Scientist: A phenylalanine on a helix, beside a strand, marks this site on an antibiotic biosynthesis monooxygenase from Cytophagales.

The target is: MSLLLIANITAKPGCGPDLKPALLELVEAVRTEPACLLYELYESTESPDRFIMHERWPDQAGLDAHNQMPHMAAFQQKAGSLLDDVTLTKVEQ

The starting nanobody is: QLQLVESGGGLVQAGGSMRLSCAASRNLEYEAMGWHRQAPGKQRELVAKIVVVLTIYADSVKGRFTISRDNTKNTVYLQMNSLKVEDTAVYYCAADLGQENKEYWGQGTQVTVSS

Computed backbone of the complex, before any changes:
């Protein structure tokens, strides 16, 4: 079964324009992972500070490997202070 | 059905350290978990949140508090260093389960920082 993930990402007020380039860099890095089936960034038409990351992974092991990749830690270091909130929805399909 | 059990609160002198623990009744690795606090007469406010590998801190605690998770114990920790009198509050563990669109809260634990 594949895993669908939706990450709701909220930047601190006014920080969306700074967060977006960091998210786009992350997208490029994640798409190089062997397990990545889908990793696509969306931004809200109602707020420049709100984003969704739409993801698919083949199984839990692929998702676990993703979370251990150096580019995940690099994103946290570079852009973590720009975040106001993140929530995840994970659905098995 | 989900239960959050907090421990570790108490009395500590300013400048001291304390660690809070929150044990969940099941694995919440991919859910948002964190700590909120409420001082007397104030609104409850976010202290720290962890979502998988991402951490978020209130500005007032950044550099002094560290949130971490041990998934083998389904437990989230809040390490509080360099405590100040203004950190005195009831601290609540919380989980935000996106799939259920529901928040779960622990019972709260008192942290009192004396000068």
């Amino acid at each position: 079964m594949s895993l669908l993930l939706i990450a709701n990402i909220t930047a601190k007020p006014g920080c969306g324009p700074d967060l977006k380039p960091a998210l786009l860099e992350l997208v490029e890095a994640v798409r190089t992972e062997p397990a990545c089936l889908l990793y696509e960034l969306y931004e809200s038409t109602e707020s420049p500070d709100r984003f969704i990351m739409h993801e698919r992974w083949p199984d839990q092991a692929g998702l676990d490997a993703h979370n251990q990749m150096p580019h995940m830690a690099a994103f946290q270091q570079k852009a973590g202070s720009l975040l106001d909130d993140v929530t995840l929805t994970k659905v098995e399909q | 059905q989900l239960q959050l059990v907090e421990s570790g609160g108490g009395l500590v002198q300013a400048g001291g350290s304390m660690r809070l623990s929150c044990a969940a009744s099941r694995n919440l690795e991919y859910e948002a978990m964190g700590w909120h606090r409420q001082a007397p007469g104030k609104q409850r406010e976010l202290v720290a949140k962890i979502v998988v590998v991402l951490t978020i801190y209130a500005d007032s605690v950044k550099g002094r508090f560290t949130i971490s998770r041990d998934n083998t114990k389904n437990t989230v920790y809040l390490q509080m260093n360099s405590l100040k009198v203004e950190d005195t509050a009831v601290y609540y563990c919380a989980a935000d389960l996106g799939q259920e669109n529901k928040e779960y809260w622990g019972q709260g634990t008192q942290v009192t920082v004396s000068s």

Numbering runs sequentially along each chain, not by an antibody scheme. How do we judge the swaps?

Colleague: Each round alters the template, the best binder so far, and is compared with it. All structures and binding changes here are computed predictions, not observations.

Scientist: Would Y30M with A32W, both in CDR1, help or hurt the interaction?

Colleague: Hurt badly, the prediction says. Binder Y30 hydrogen-bonds to target Q60, D64 and N67 and rests against L63, L88 and K90. Methionine finds no stable partner, and tryptophan's new packing against target V86 apparently cannot compensate.

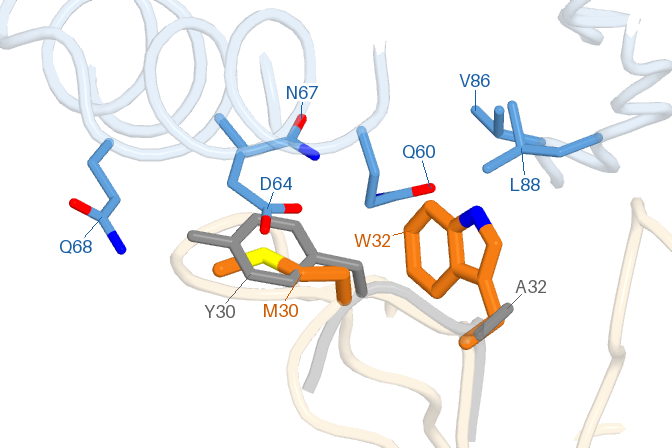
Y30M and A32W near target Q60, D64, N67 and V86, with the old binder overlaid on the new pose, old side chains gray, new ones orange and target residues blue. Throughout, dashed lines are the polar contacts of just the one model drawn; the text counts only contacts that most of the models share.

Scientist: What is your estimate for V51I with L54D in CDR2: stronger, weaker or preserved binding?

Colleague: Much weaker, by this estimate, with no reliable pose. In the template, both positions touch target V86, and L54 also meets F75 and Q76. A charge probably suits that largely nonpolar patch poorly, though neither swap is isolated.

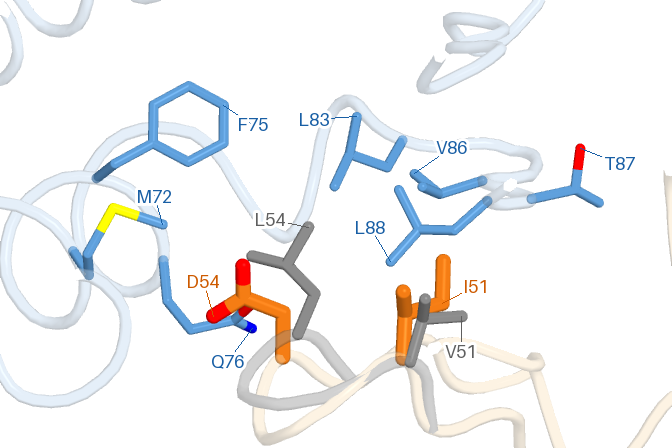
L54D and V51I, overlaid on the earlier pose, near target F75, Q76 and V86.

Scientist: Does A32I with L54I leave affinity intact?

Colleague: No, predicted affinity drops sharply. Binder I32 reaches target T87 and L88, but I54 keeps only F75, and binder Y30 changes partners. Side-chain shape may matter as much as greasiness.

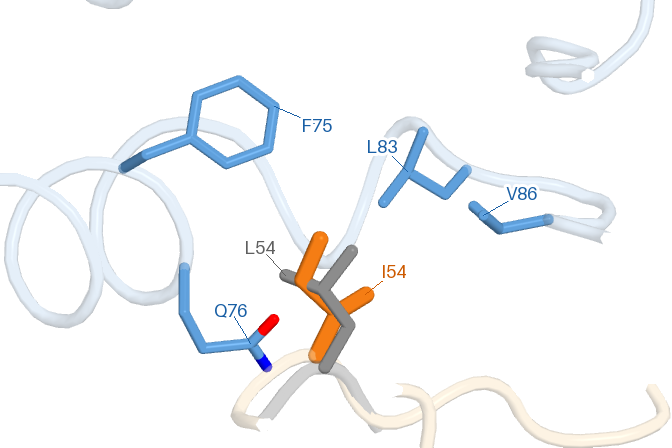
L54I beside target F75, Q76, L83 and V86.

Scientist: Does binding survive I56N in CDR2 with G98H in CDR3 intact?

Colleague: No, it is predicted to weaken. Binder I56 lies along target L83 through V86, whereas asparagine only hydrogen-bonds to the L83 backbone. Histidine gains target T87 and L88, but the binder's framework D59 loses its salt bridge to target K12.

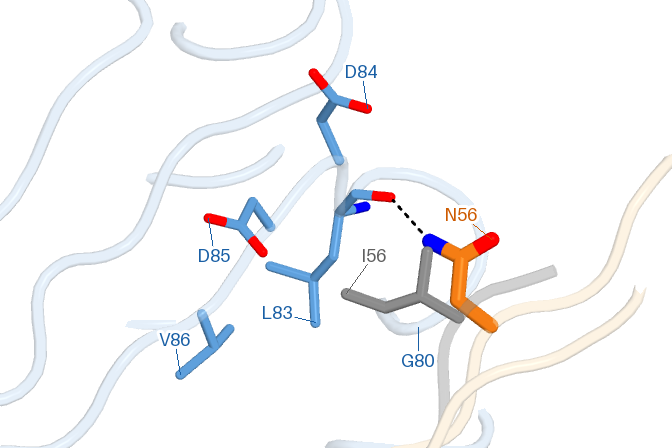
I56N beside target L83, D84, D85 and V86.

Scientist: Your verdict on Y30F with T55R: tighter, looser or the same?

Colleague: Looser, as modelled. Lacking tyrosine's hydroxyl, binder F30 just leans on target D64. In CDR2, R55 keeps the backbone hydrogen bond to target Q76 but loses threonine's other one. Both polar losses plausibly contribute.

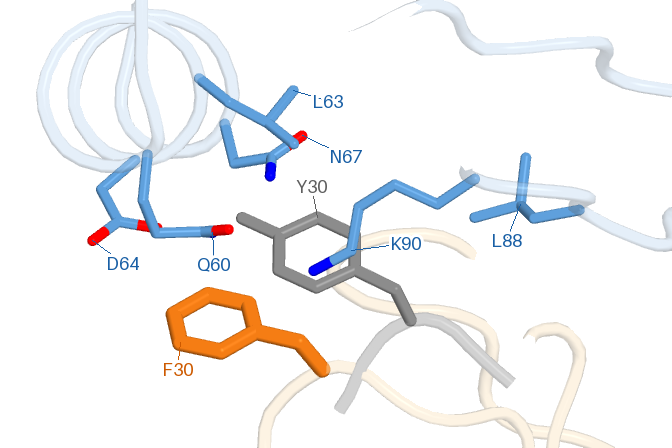
Y30F among target Q60, L63, D64 and N67.

Scientist: Would V51M with L54A help or hurt?

Colleague: Hurt, by prediction. Methionine adds target L88 to its V86 contact, but alanine only grazes the surface and the pose shifts. It seems too short to span target F75 and V86 as leucine does.

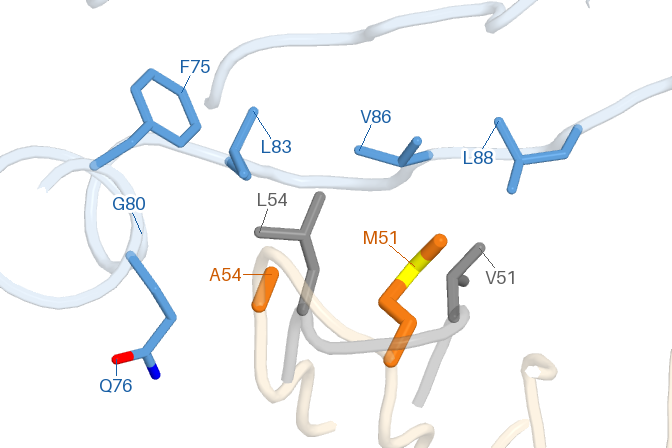
L54A and V51M near target F75, Q76, V86 and L88.

Scientist: Do you expect Y30F with I56L to strengthen, weaken or preserve binding?

Colleague: Weaken it, by this estimate. Binder F30 touches target D64 and N67 without hydrogen bonds, while L56 keeps isoleucine's partners except target D84. The missing hydroxyl is again a suspect.

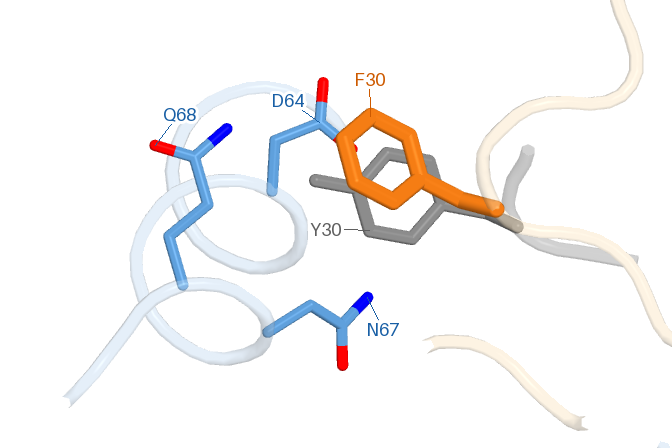
Y30F near target D64, N67 and Q68, with the old binder overlaid on the new pose.

Scientist: Is affinity intact after A32S with V51D?

Colleague: No, computed affinity falls steeply, and no dependable pose emerges. Binder V51 sits against target V86, which A32 brushes. Burying aspartate beside that valine is probably costly, though serine may contribute.

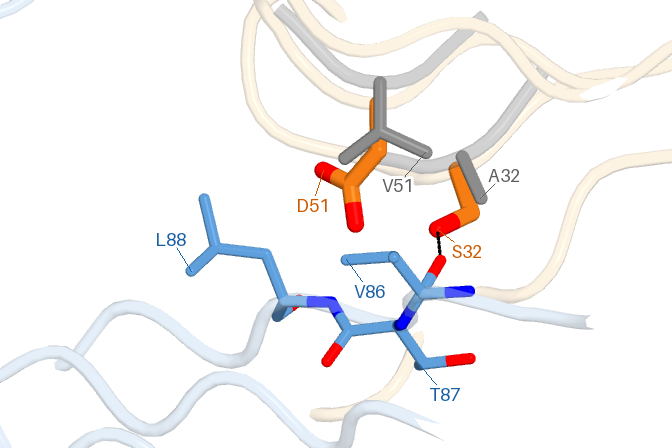
V51D and A32S near target V86, T87 and L88.

Scientist: Does binding come through Y30K with L54V intact?

Colleague: No, it weakens greatly in the model. Lysine trades tyrosine's network for a salt bridge to target D64, and the shorter valine loses target F75 and V86. The charge pair seems inadequate compensation.

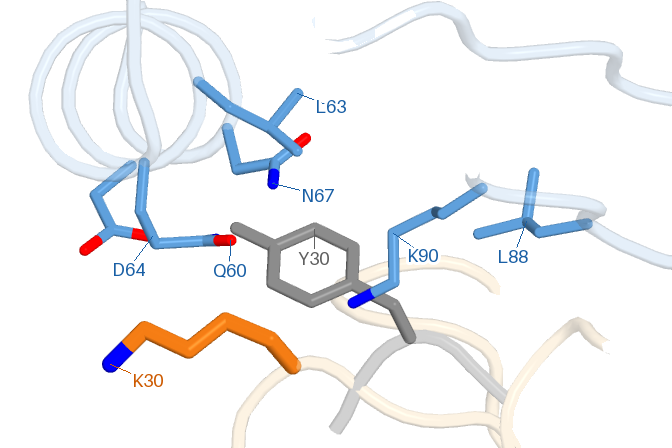
Y30K among target Q60, D64, N67 and K90.

Scientist: Tighter, looser or the same for L54R with the CDR3 swap D96S?

Colleague: Far looser, by prediction, with no trustworthy pose. Binder D96 only skims target T87, so my suspicion falls on placing a long, charged arginine against target F75 and V86. The starting design remains the template.

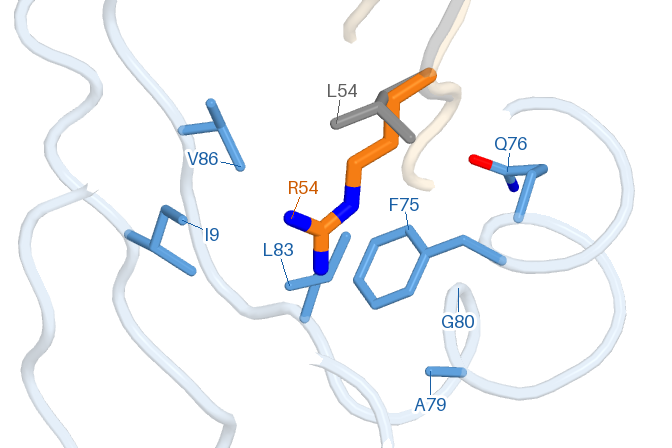
L54R, overlaid on the earlier pose, near target F75, Q76, L83 and V86.

Scientist: Would D96R with G98A help or hurt?

Colleague: Help, the model says, and both enter the template. The contacts don't explain why: R96 has no lasting partner, A98 merely grazes target L88, and binder Y30 and I56 lose their links to target D64 and D84, respectively.

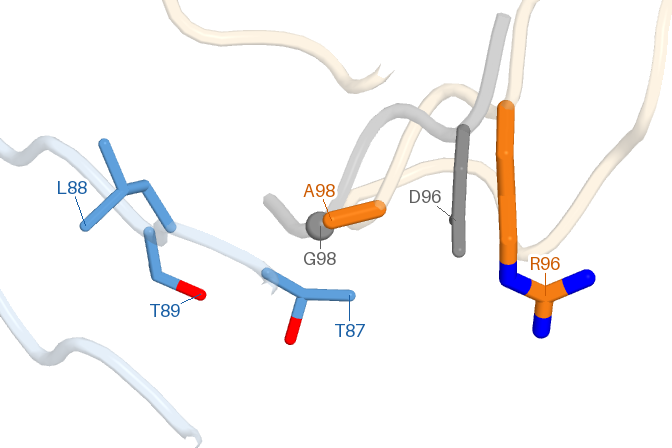
G98A and D96R near target T87, L88 and T89.

Scientist: What is your estimate for Q99R with N101Q, both in CDR3?

Colleague: Binding is roughly preserved, by this estimate, so the template stays. Arginine settles against target T89, which Q99 only brushes, while binder position 101 has no steady partner either way.

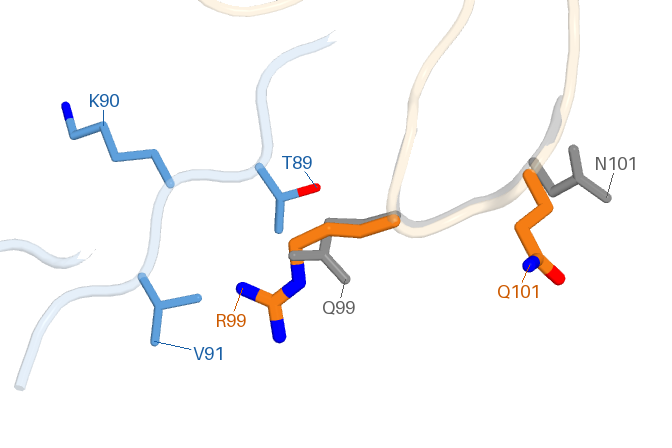
Q99R and N101Q with target T89, K90 and V91.

Scientist: Does N101Q with K102R leave affinity intact?

Colleague: Yes, predicted affinity is about the same, and neither swap is kept. Both preserve the side chain's character, and neither CDR3 position holds the target before or after.

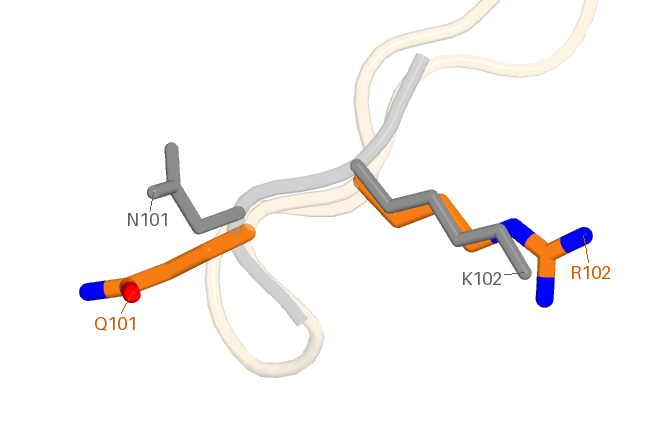
N101Q and K102R, with no target residue close enough to draw.

Scientist: Does binding survive K49A with V51L in CDR2 intact?

Colleague: No, it is predicted to weaken greatly. Alanine removes the salt bridge from binder K49 to target D85. Binder V51 now rests on target L88, and leucine adds V86 and T87, while binder R96 picks up D85. Those gains apparently cannot replace the original arrangement.

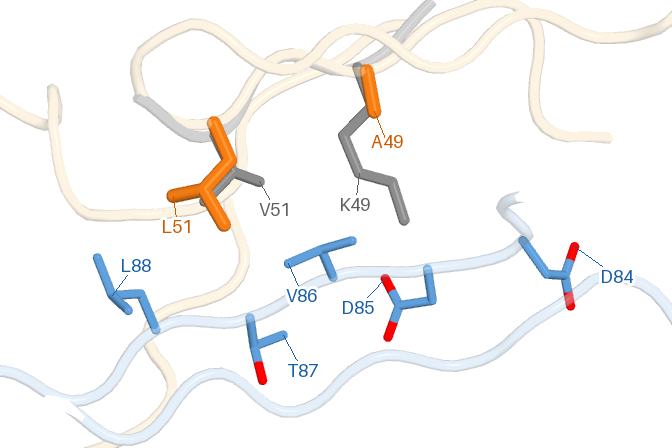
V51L and K49A along target D85, V86, T87 and L88.

Scientist: Is binding enhanced by V51L with V53H, also in CDR2?

Colleague: No, much diminished, as computed. Histidine replaces valine's packing on target N67 with a bond to its backbone and reaches M72 and A73. But L51 loses target L88, and binder Y30 loses its hydrogen bonds to Q60 and N67. The larger side chains may disturb the fit.

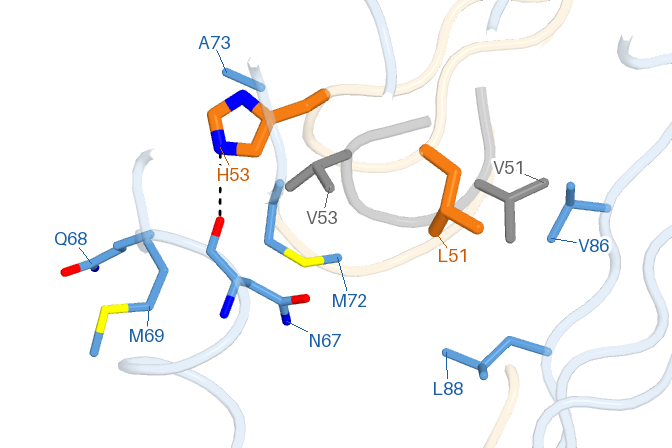
V53H and V51L near target N67, M72, A73 and V86.

Scientist: Your verdict on Y30L with A32S?

Colleague: Far looser, in the prediction. Leucine touches target L88 and K90 but cannot reproduce tyrosine's hydrogen bonds to Q60 and N67. Serine, like alanine, hardly meets target V86, so losing tyrosine is the likelier cause.

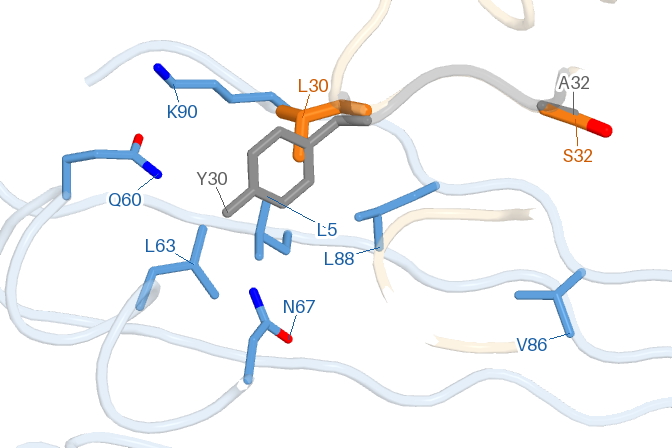
Y30L and A32S near target Q60, N67, V86, L88 and K90.

Scientist: Would E29G in CDR1 with N101Q help or hurt?

Colleague: Help, by prediction, and both are kept. Binder Q101 now rests on target T89, while binder Y30 gives up its bonds to target Q60 and N67 and packs against N67. Position 29 has no stable contact either way. N101Q's earlier pairings are neutral, which hints at E29G without isolating it. Glycine may free the loop or remove repulsion, since E29 lies near target D64 in the starting design.

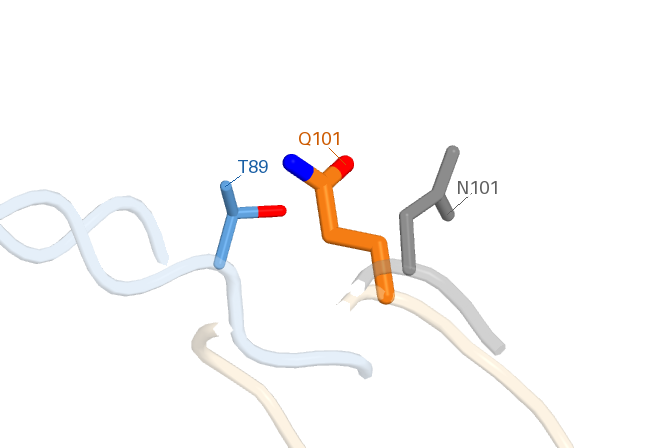
N101Q beside target T89, with the old binder overlaid on the new pose.

Scientist: Which design comes out best overall?

Colleague: The one carrying E29G, D96R, G98A and N101Q. It is predicted to bind far better than the start, with a confidently modelled interface.

Its sequence is: QLQLVESGGGLVQAGGSMRLSCAASRNLGYEAMGWHRQAPGKQRELVAKIVVVLTIYADSVKGRFTISRDNTKNTVYLQMNSLKVEDTAVYYCAARLAQEQKEYWGQGTQVTVSS

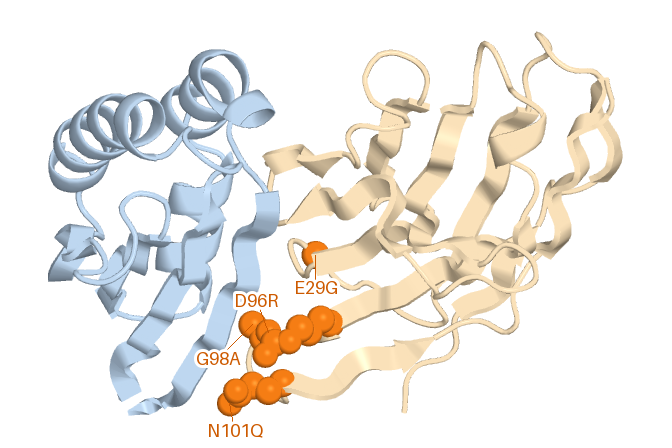
The final complex, with the target pale blue, the binder pale orange and side chains that differ from the start as orange spheres.

Scientist: So what does this target want from a binder?

Colleague: The predictions favor a closely fitted, nonpolar CDR2: leucine at 54 against target F75 and V86, isoleucine at 56 along L83 through V86, and valines at 51 to 53 against L88, N67 and M72. Around it, binder K49 and D59 pair with the opposite charges of target D85 and K12, and binder T55 hydrogen-bonds to Q76. Position 30 favors tyrosine, whose ring and hydroxyl allow both packing and hydrogen bonding, finally at target N67 and Q68.

CDR3 follows the target's strand, with R96 and A98 bonding to the backbone of target L88 and K90, and binder Q99 and Q101 packing alongside. Since every swap comes paired, individual preferences remain inferences. Still, the predictions argue against replacing Y30, removing K49's charge, enlarging or charging V51, and shortening, rebranching or charging L54, even when the variant gains contacts elsewhere.